# Residue replacements in an antibody Fv against a four-helix bundle copper-binding protein

The target was a four-helix bundle copper-binding protein from an Armatimonadota bacterium.

Target sequence: MSDVTKKELLKTIRAATAAYLDLCAVEMEARNATLAEAEKTISDEVETIKKNVDCPTACQMAYQYCINQPGANRALCLAEKTECMADCDEEA

Starting Fv, numbered sequentially along each chain: VH: QVQLKESGPGLVAPSQSLSITCTVSGFSLTSYFMNWIRQPPGKGLEWLGMILRRGATTYNSALKSRLSITKDNSKSQVFLKMNSLQTDDTARYYCARLLVSGGILLGFDYWGQGTLVTVSA VL: DIQMTQTTSSLSASLGDRVTISCRASHDISNNVNWYQQKPDGTLKLLIYYTSNLFSGVPSRFSGSGSGTDYSLTISNLEQEDVATYFCQQSYDNPLTFGGGTKLEIK

Co-folded model of the target and the binder:
């Protein structure tokens, strides 16, 4: 996997993780959870996300980020996913 | 200076395979998407597919089962192979470079002159 | 697939005229339209990319405009060398597709 592709994948993972952690924090607040309990819940969810992200899944997440940007070009986003997926096969 | 030139067989019998070579100069094949486009006589342009910077390919789905695009970066060559030719595959075949900048596809900025392929019994 | 339609297949005009060639996409393509000139010998050149950007070396009498599904190429001050067929093309989604072309002739 190229250095550029790895950098883009990390950016996507960080953005998805941040959004998920925000949702978990809101849910714990609505349930009147303590700060310690909220932090543990968030940490467990982040660990689950990390376990479930394989190379093809990271390519799909980067694609979803690409097509959701203002002014996104669908053909270009798809082209970058296609190269990302092909790199997954070579890294096997 | 950027140049692209197609070299193909001219005349091909039906059911045979087509092989065309695009030889380029003035740029690296690792920096651009390379495309094949064809034009039947008196008709419009049809995109066949492209080979991306690192060698992955995407094809026009209508033709995907018959197409193969490959390249040799060290020889500055892009290859089109098309199987199971029929008379309606008669066309001028072009290779073209696709410029990508600023997160968008800008267009086919340089084209080869095209090579005519006639499929006839 | 996104279809690109140029309803005018042939256009005849006089030297010095302003002509406008229209192109309609079947879907909103968010300004991802390019214009090409094909000379009678089959040579293709990029004129305009991303709706309105003039490609390097193209005369300023060429311009492009539009949005959404409706796009156009304008040639002002028509010259003899502008005798050609003009194609629009979308780069928004695969497969990349071209309009049917508009053949421009000088009276």
């Amino acid at each position: 996997m190229s250095d550029v592709t790895k950098k883009e994948l990390l950016k996507t993972i960080r953005a998805a993780t941040a959004a998920y952690l925000d949702l978990c924090a809101v849910e714990m607040e609505a349930r009147n959870a303590t700060l310690a309990e909220a932090e543990k819940t968030i940490s467990d969810e982040v660990e689950t996300i990390k376990k479930n992200v394989d190379c093809p899944t990271a390519c799909q997440m980067a694609y979803q980020y690409c097509i959701n940007q203002p002014g996104a070009n669908r053909a270009l986003c798809l082209a970058e996913k296609t190269e990302c997926m092909a790199d997954c096969d070579e890294e096997a | 200076q950027v140049q692209l030139k197609e070299s193909g067989p001219g005349l091909v019998a039906p059911s045979q395979s087509l092989s065309i070579t695009c030889t380029v100069s003035g740029f690296s094949l690792t920096s651009y998407f390379m495309n094949w486009i064809r034009q039947p006589p008196g008709k419009g342009l049809e995109w066949l597919g492209m080979i991306l910077r690192r060698g992955a390919t995407t094809y026009n789905s209508a033709l995907k089962s018959r197409l193969s695009i490959t390249k040799d970066n060290s020889k500055s060559q892009v290859f089109l192979k098309m199987n199971s030719l029929q008379t309606d595959d008669t066309a001028r075949y072009y290779c073209a470079r696709l410029l990508v900048s600023g997160g968008i596809l800008l267009g086919f900025d340089y084209w080869g002159q095209g090579t005519l392929v006639t499929v006839s019994a | 697939d996104i279809q690109m339609t140029q309803t005018t297949s042939s256009l005849s005009a006089s030297l010095g005229d302003r002509v406008t060639i229209s192109c309609r996409a079947s879907h909103d393509i968010s300004n991802n339209v390019n214009w090409y000139q094909q000379k009678p010998d089959g040579t293709l050149k990029l004129l305009i990319y991303y709706t309105s950007n003039l490609f390097s070396g193209v005369p300023s009498r060429f311009s492009g405009s539009g949005s959404g599904t409706d796009y156009s190429l304008t040639i002002s001050n028509l010259e003899q060398e502008d005798v050609a067929t003009y194609f629009c093309q979308q780069s928004y989604d695969n497969p990349l597709t071209f309009g049917g072309g508009t053949k421009l002739e000088i009276k």

All structures and changes in binding described here were computed, and none was checked by experiment.

## Design 1

V to L at heavy-chain position 100 was combined with N to Q at light-chain position 32. V100 had rested against target L76, and N32 had hydrogen-bonded to target N73. The design was predicted to bind far worse, so the starting Fv remained the running best. It could not be placed reliably on the target. Both side chains grew longer and may have crowded a close fit, but their effects could not be separated.

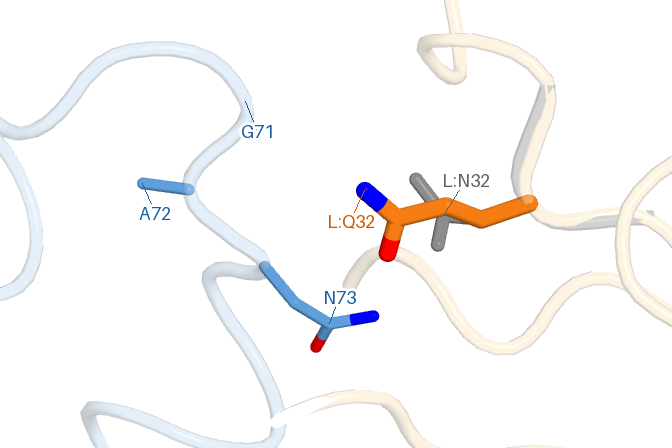
N (gray) to Q (orange) at light-chain position 32, overlaid on the earlier pose, with target G71, A72 and N73 (blue). Only one of the repeated predictions is pictured each time, with dashes for its possible hydrogen bonds; the text goes by what most predictions agree on, which may be fewer bonds.

## Design 2

The replacement was Y to M at light-chain position 92, where the tyrosine had lain against target R74 and made backbone-to-backbone hydrogen bonds with target R74 and A75. It was expected to hurt and was dropped. M92 kept those bonds but touched target A72 instead of R74, and heavy-chain G55 lost its backbone hydrogen bond to target E83. A flat ring probably supported the long arginine side chain better.

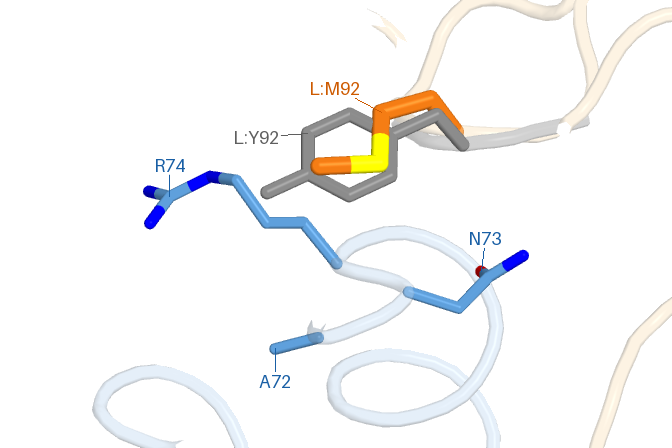
Y to M at light-chain position 92, with the old binder overlaid on the new pose, near target A72, N73 and R74.

## Design 3

This design paired A to Y at heavy-chain position 56 with S to N at light-chain position 91. A56 had touched target T82 and E83, with a backbone hydrogen bond to the latter, and S91 had made a backbone hydrogen bond to target N73. The pair came out far behind in the prediction and was discarded. No dependable complex emerged. Tyrosine may have been too bulky for the alanine's space, although N91 could also have been responsible.

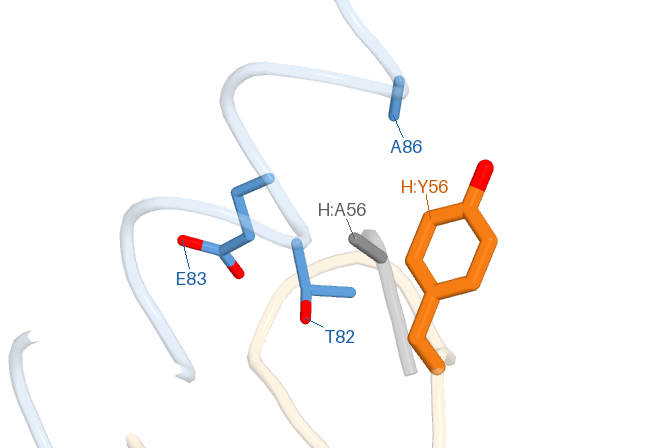
A to Y at heavy-chain position 56, with target T82, E83 and A86.

## Design 4

R to E at heavy-chain position 54 reversed a charge. R54 had formed a salt bridge with target D87 and met target E83 through packing and a backbone hydrogen bond. Predicted binding was far worse, and the running best stood. The binding geometry became uncertain, plausibly because both acidic target residues repelled the glutamate.

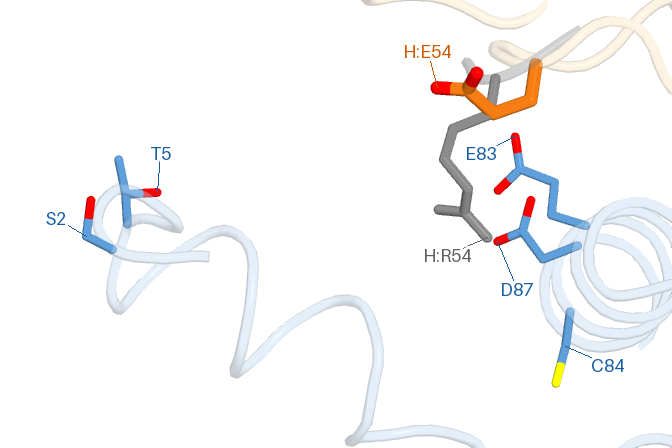
R to E at heavy-chain position 54, with target residues including E83 and D87.

## Design 5

R to Y at heavy-chain position 54 accompanied D to K at light-chain position 93. The old residues had formed salt bridges with target D87 and R74, respectively. Together the replacements were expected to hurt greatly, and neither was kept. The model gave no trustworthy arrangement. Removing both charge pairs and placing a lysine near target R74 was a likely cause.

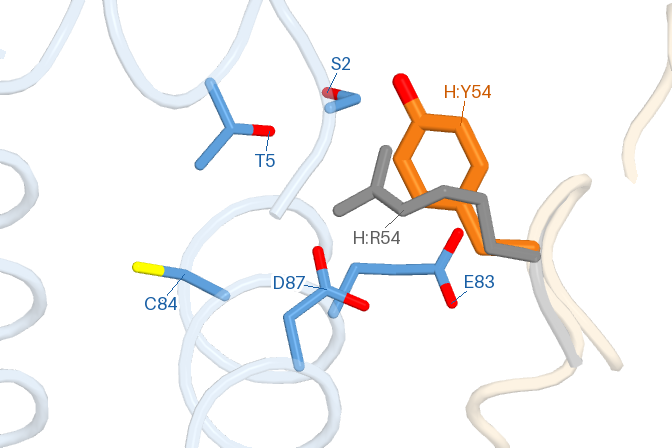
R to Y at heavy-chain position 54, overlaid on the earlier pose, near target E83 and D87.

## Design 6

R to N at heavy-chain position 54 was combined with N to V at light-chain position 94. R54 had engaged target E83 and D87, while N94 had touched target L78. The design came out ahead in the prediction and became the running best.

N54 lay against target E83 and hydrogen-bonded to its backbone and to target D87, while V94 touched target A75 as well as L78. Heavy-chain R53 gained packing and a salt bridge with target E83, as heavy-chain G55 and A56 lost their contacts with it. The benefit may have come from this polar rearrangement, from valine's match to a nonpolar patch, or from both.

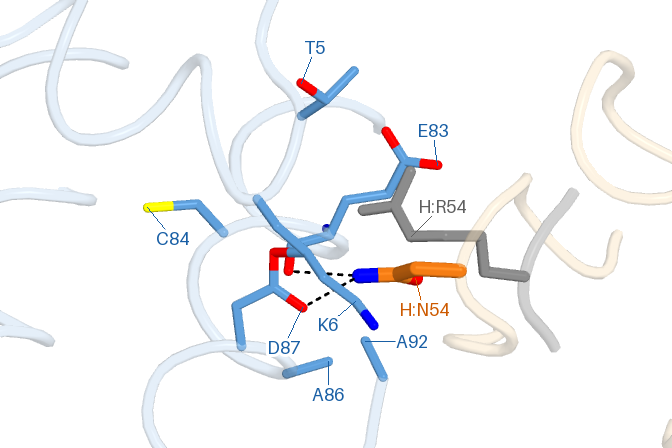
R to N at heavy-chain position 54, with target residues including E83, A86 and D87.

## Design 7

I to K at heavy-chain position 104 changed a residue that had only grazed target L76. The design was predicted to bind better and was carried forward. K104 hydrogen-bonded to the backbone of target G71. Lysine's length and terminal amine probably let it engage a loop to which isoleucine's side chain could offer no such bond.

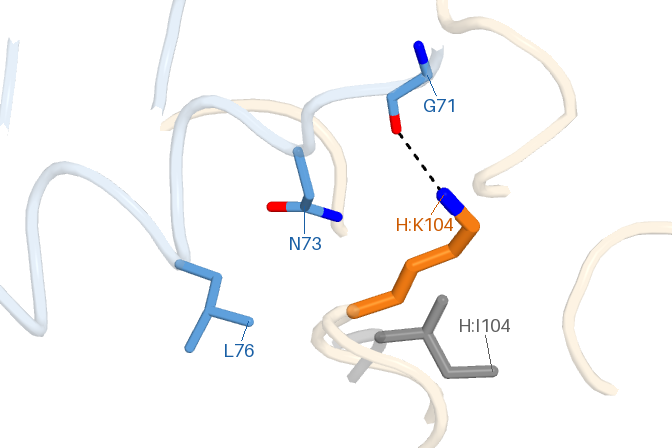
I to K at heavy-chain position 104, with target G71, N73 and L76.

## Design 8

F to Y at heavy-chain position 33 added a hydroxyl to a ring that had contacted target L76 and A79. The prediction was about level, and the running best was retained. Y33 kept both contacts, suggesting that either ring suited this surface. Elsewhere, heavy-chain R53 lost its packing against target E83, and heavy-chain K104 its bond to target G71.

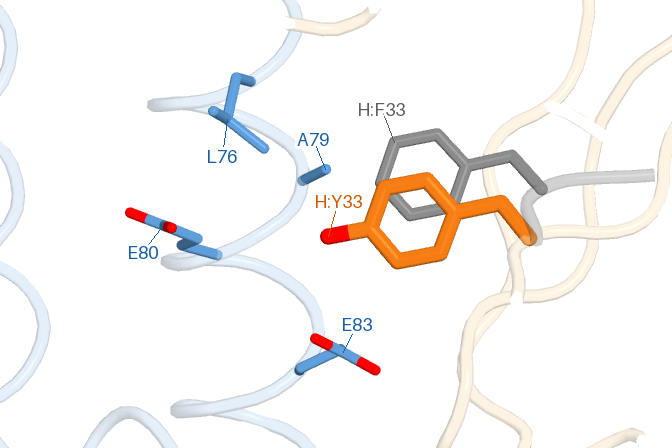
F to Y at heavy-chain position 33, with target L76, A79, E80 and E83.

## Design 9

The replacement was L to I at heavy-chain position 105, which had sat against target A75 and L76. It was expected neither to help nor to hurt, so leucine stayed. I105 touched the same residues, consistent with its similar size and nonpolar character, although the bond from heavy-chain K104 to target G71 disappeared.

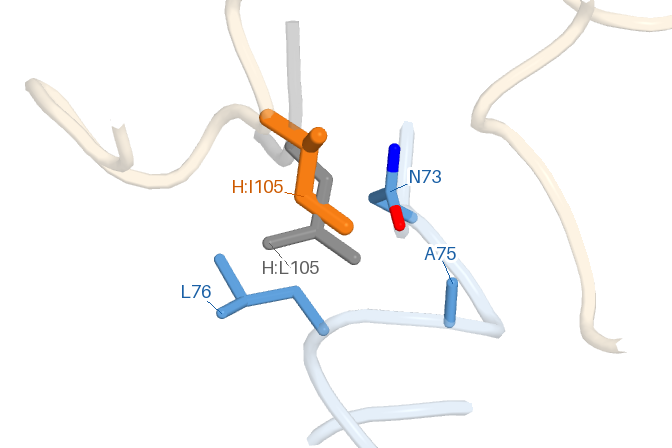
L to I at heavy-chain position 105, with target N73, A75 and L76.

## Design 10

R to N at heavy-chain position 53 altered a residue that had held target E83 through a salt bridge, packing and a backbone hydrogen bond. The design fell far behind in the prediction and was set aside. Only the backbone bond survived, suggesting that arginine's charge and reach mattered at this glutamate.

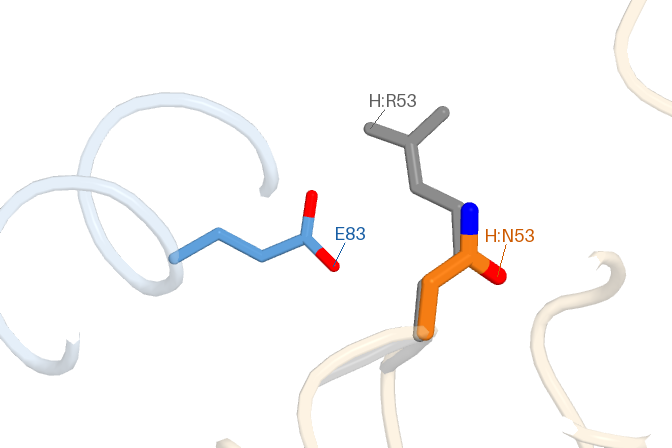
R to N at heavy-chain position 53, with the old binder overlaid on the new pose, beside target E83.

## Design 11

G to T at heavy-chain position 103 was paired with V to M at light-chain position 94. G103 had brushed target N73 and L76, and V94 had contacted target A75 and L78. Predicted binding was essentially unchanged, and neither replacement was adopted. T103 remained peripheral and M94 covered the same patch as valine, which apparently tolerated more than one nonpolar shape.

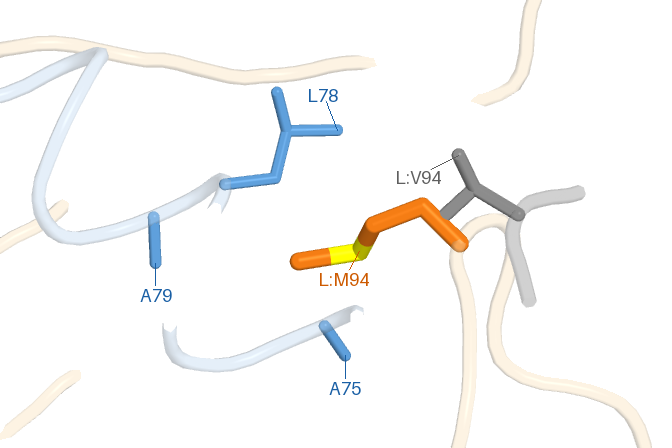
V to M at light-chain position 94, with target A75, L78 and A79.

## Design 12

The heavy chain received L to T at position 52 and L to M at position 105. L52 had spanned target A79, T82 and E83, and L105 had touched target A75 and L76. The design was predicted to bind worse, leaving the running best in place.

M105 preserved its contacts, whereas T52 touched and hydrogen-bonded to target E83 alone. Heavy-chain F33 and A56 gained packing against that glutamate, heavy-chain R53 lost it, and heavy-chain K104 lost its bond to target G71. Reduced coverage of target A79 and T82 was a plausible cause, although neither replacement was tested alone.

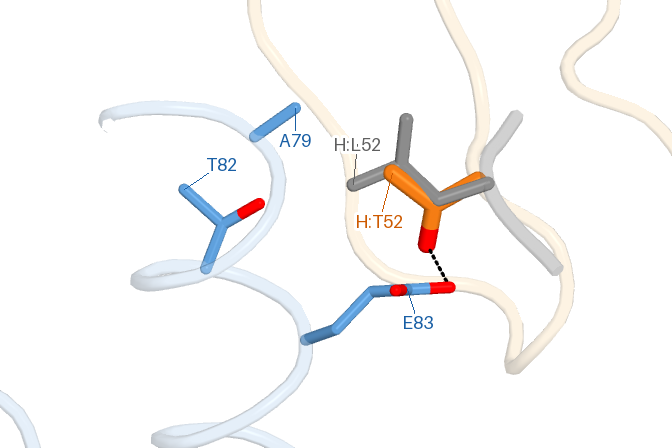
L to T at heavy-chain position 52, with target A79, T82 and E83.

## Design 13

L to F at heavy-chain position 52 accompanied L to G at light-chain position 96. L52 had rested on target A79, T82 and E83, while L96 had made only marginal contact with target A75. The combination was expected to hurt severely and was not kept. No reliable placement was found. The ring may have crowded the target helix, or glycine may have removed support within the antibody.

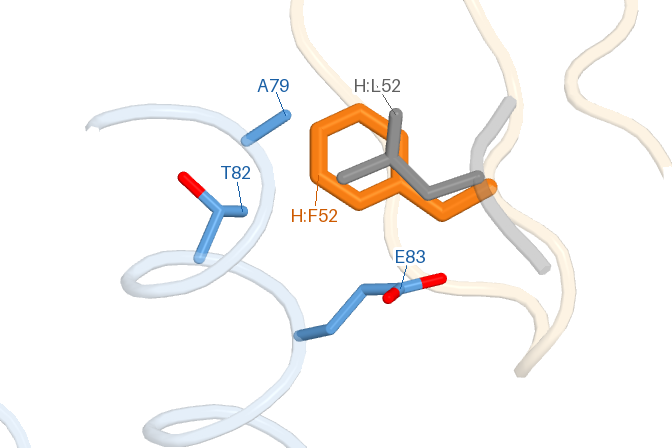
L to F at heavy-chain position 52, with target A79, T82 and E83.

## Design 14

The heavy-chain replacements were T to I at position 58 and L to S at position 98. T58 had scarcely reached target T82, and L98 had no consistent target contact. The prediction put this design ahead, making it the running best.

I58 lay across target L78, A79 and T82. S98 made no stable target contact, and heavy-chain L105 lost its packing against target A75 and L76. Broader nonpolar coverage of the helix by isoleucine could explain the gain, but an indirect effect of S98 was not excluded.

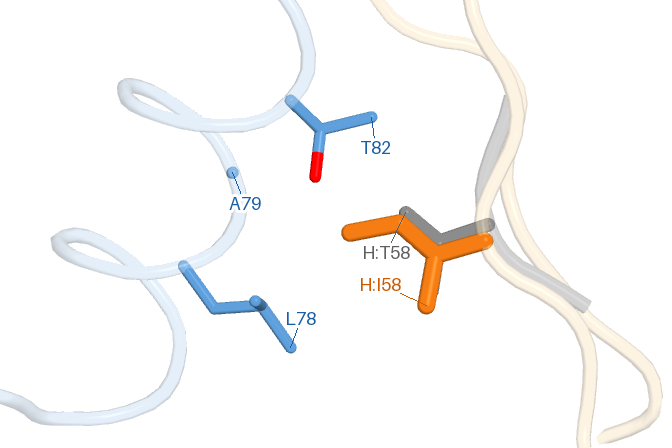
T to I at heavy-chain position 58, with target L78, A79 and T82.

## Design 15

N to Y at heavy-chain position 54 was combined with S to A at light-chain position 91. N54 had hydrogen-bonded to target E83 and D87, and S91 had made a backbone hydrogen bond to target N73. The design came out behind in the prediction and was dropped. A91 kept the backbone bond, but Y54 lost both hydrogen bonds and only skimmed target E83, while heavy-chain K104 lost packing against target N73. These contacts pointed to position 54 as the likelier cause.

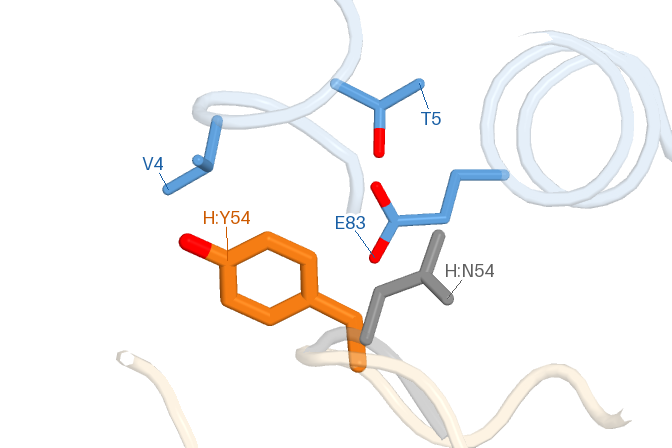
N to Y at heavy-chain position 54, with the old binder overlaid on the new pose, near target V4, T5 and E83.

## Overall best and target preferences

Design 14 was the overall best, carrying heavy-chain N54, I58, S98 and K104 and light-chain V94. It was predicted to bind far better than the starting Fv, with moderate confidence in the modelled interface.

Final sequence: VH: QVQLKESGPGLVAPSQSLSITCTVSGFSLTSYFMNWIRQPPGKGLEWLGMILRNGATIYNSALKSRLSITKDNSKSQVFLKMNSLQTDDTARYYCARSLVSGGKLLGFDYWGQGTLVTVSA VL: DIQMTQTTSSLSASLGDRVTISCRASHDISNNVNWYQQKPDGTLKLLIYYTSNLFSGVPSRFSGSGSGTDYSLTISNLEQEDVATYFCQQSYDVPLTFGGGTKLEIK

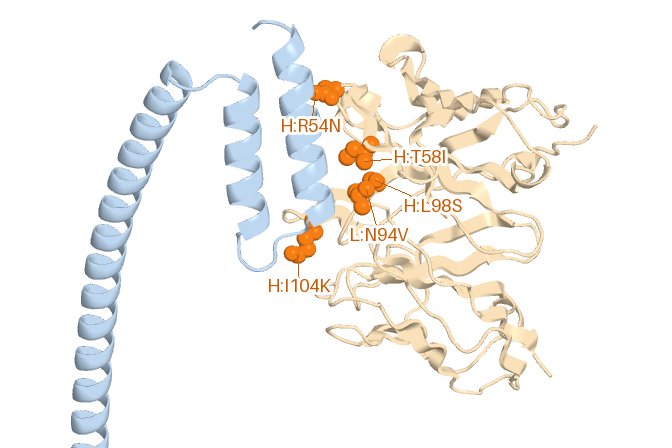
The final complex, with the target in pale blue, the binder in pale orange and side chains that differ from the start as orange spheres.

At target E83 and D87, the predictions favored arginine at heavy-chain position 53 beside a compact hydrogen-bonding residue at position 54. The largely nonpolar helical surface from target A75 to T82 suited hydrophobic partners: an aromatic ring at heavy-chain position 33, heavy-chain L52, I58 and V100, and valine or methionine at light-chain position 94. Around target G71 to R74, the favored design used heavy-chain K104 and light-chain N32 and S91 for hydrogen bonds, with light-chain Y92 and D93 offering R74 a ring and a negative charge.

The predictions most clearly disfavored asparagine at heavy-chain position 53, glutamate at heavy-chain position 54 and methionine at light-chain position 92. Less certainly, because the replacements came in pairs, they argued against aromatic residues at heavy-chain positions 52, 54 and 56, threonine at heavy-chain position 52, longer side chains at heavy-chain position 100 and light-chain position 32, and a positive charge at light-chain position 93.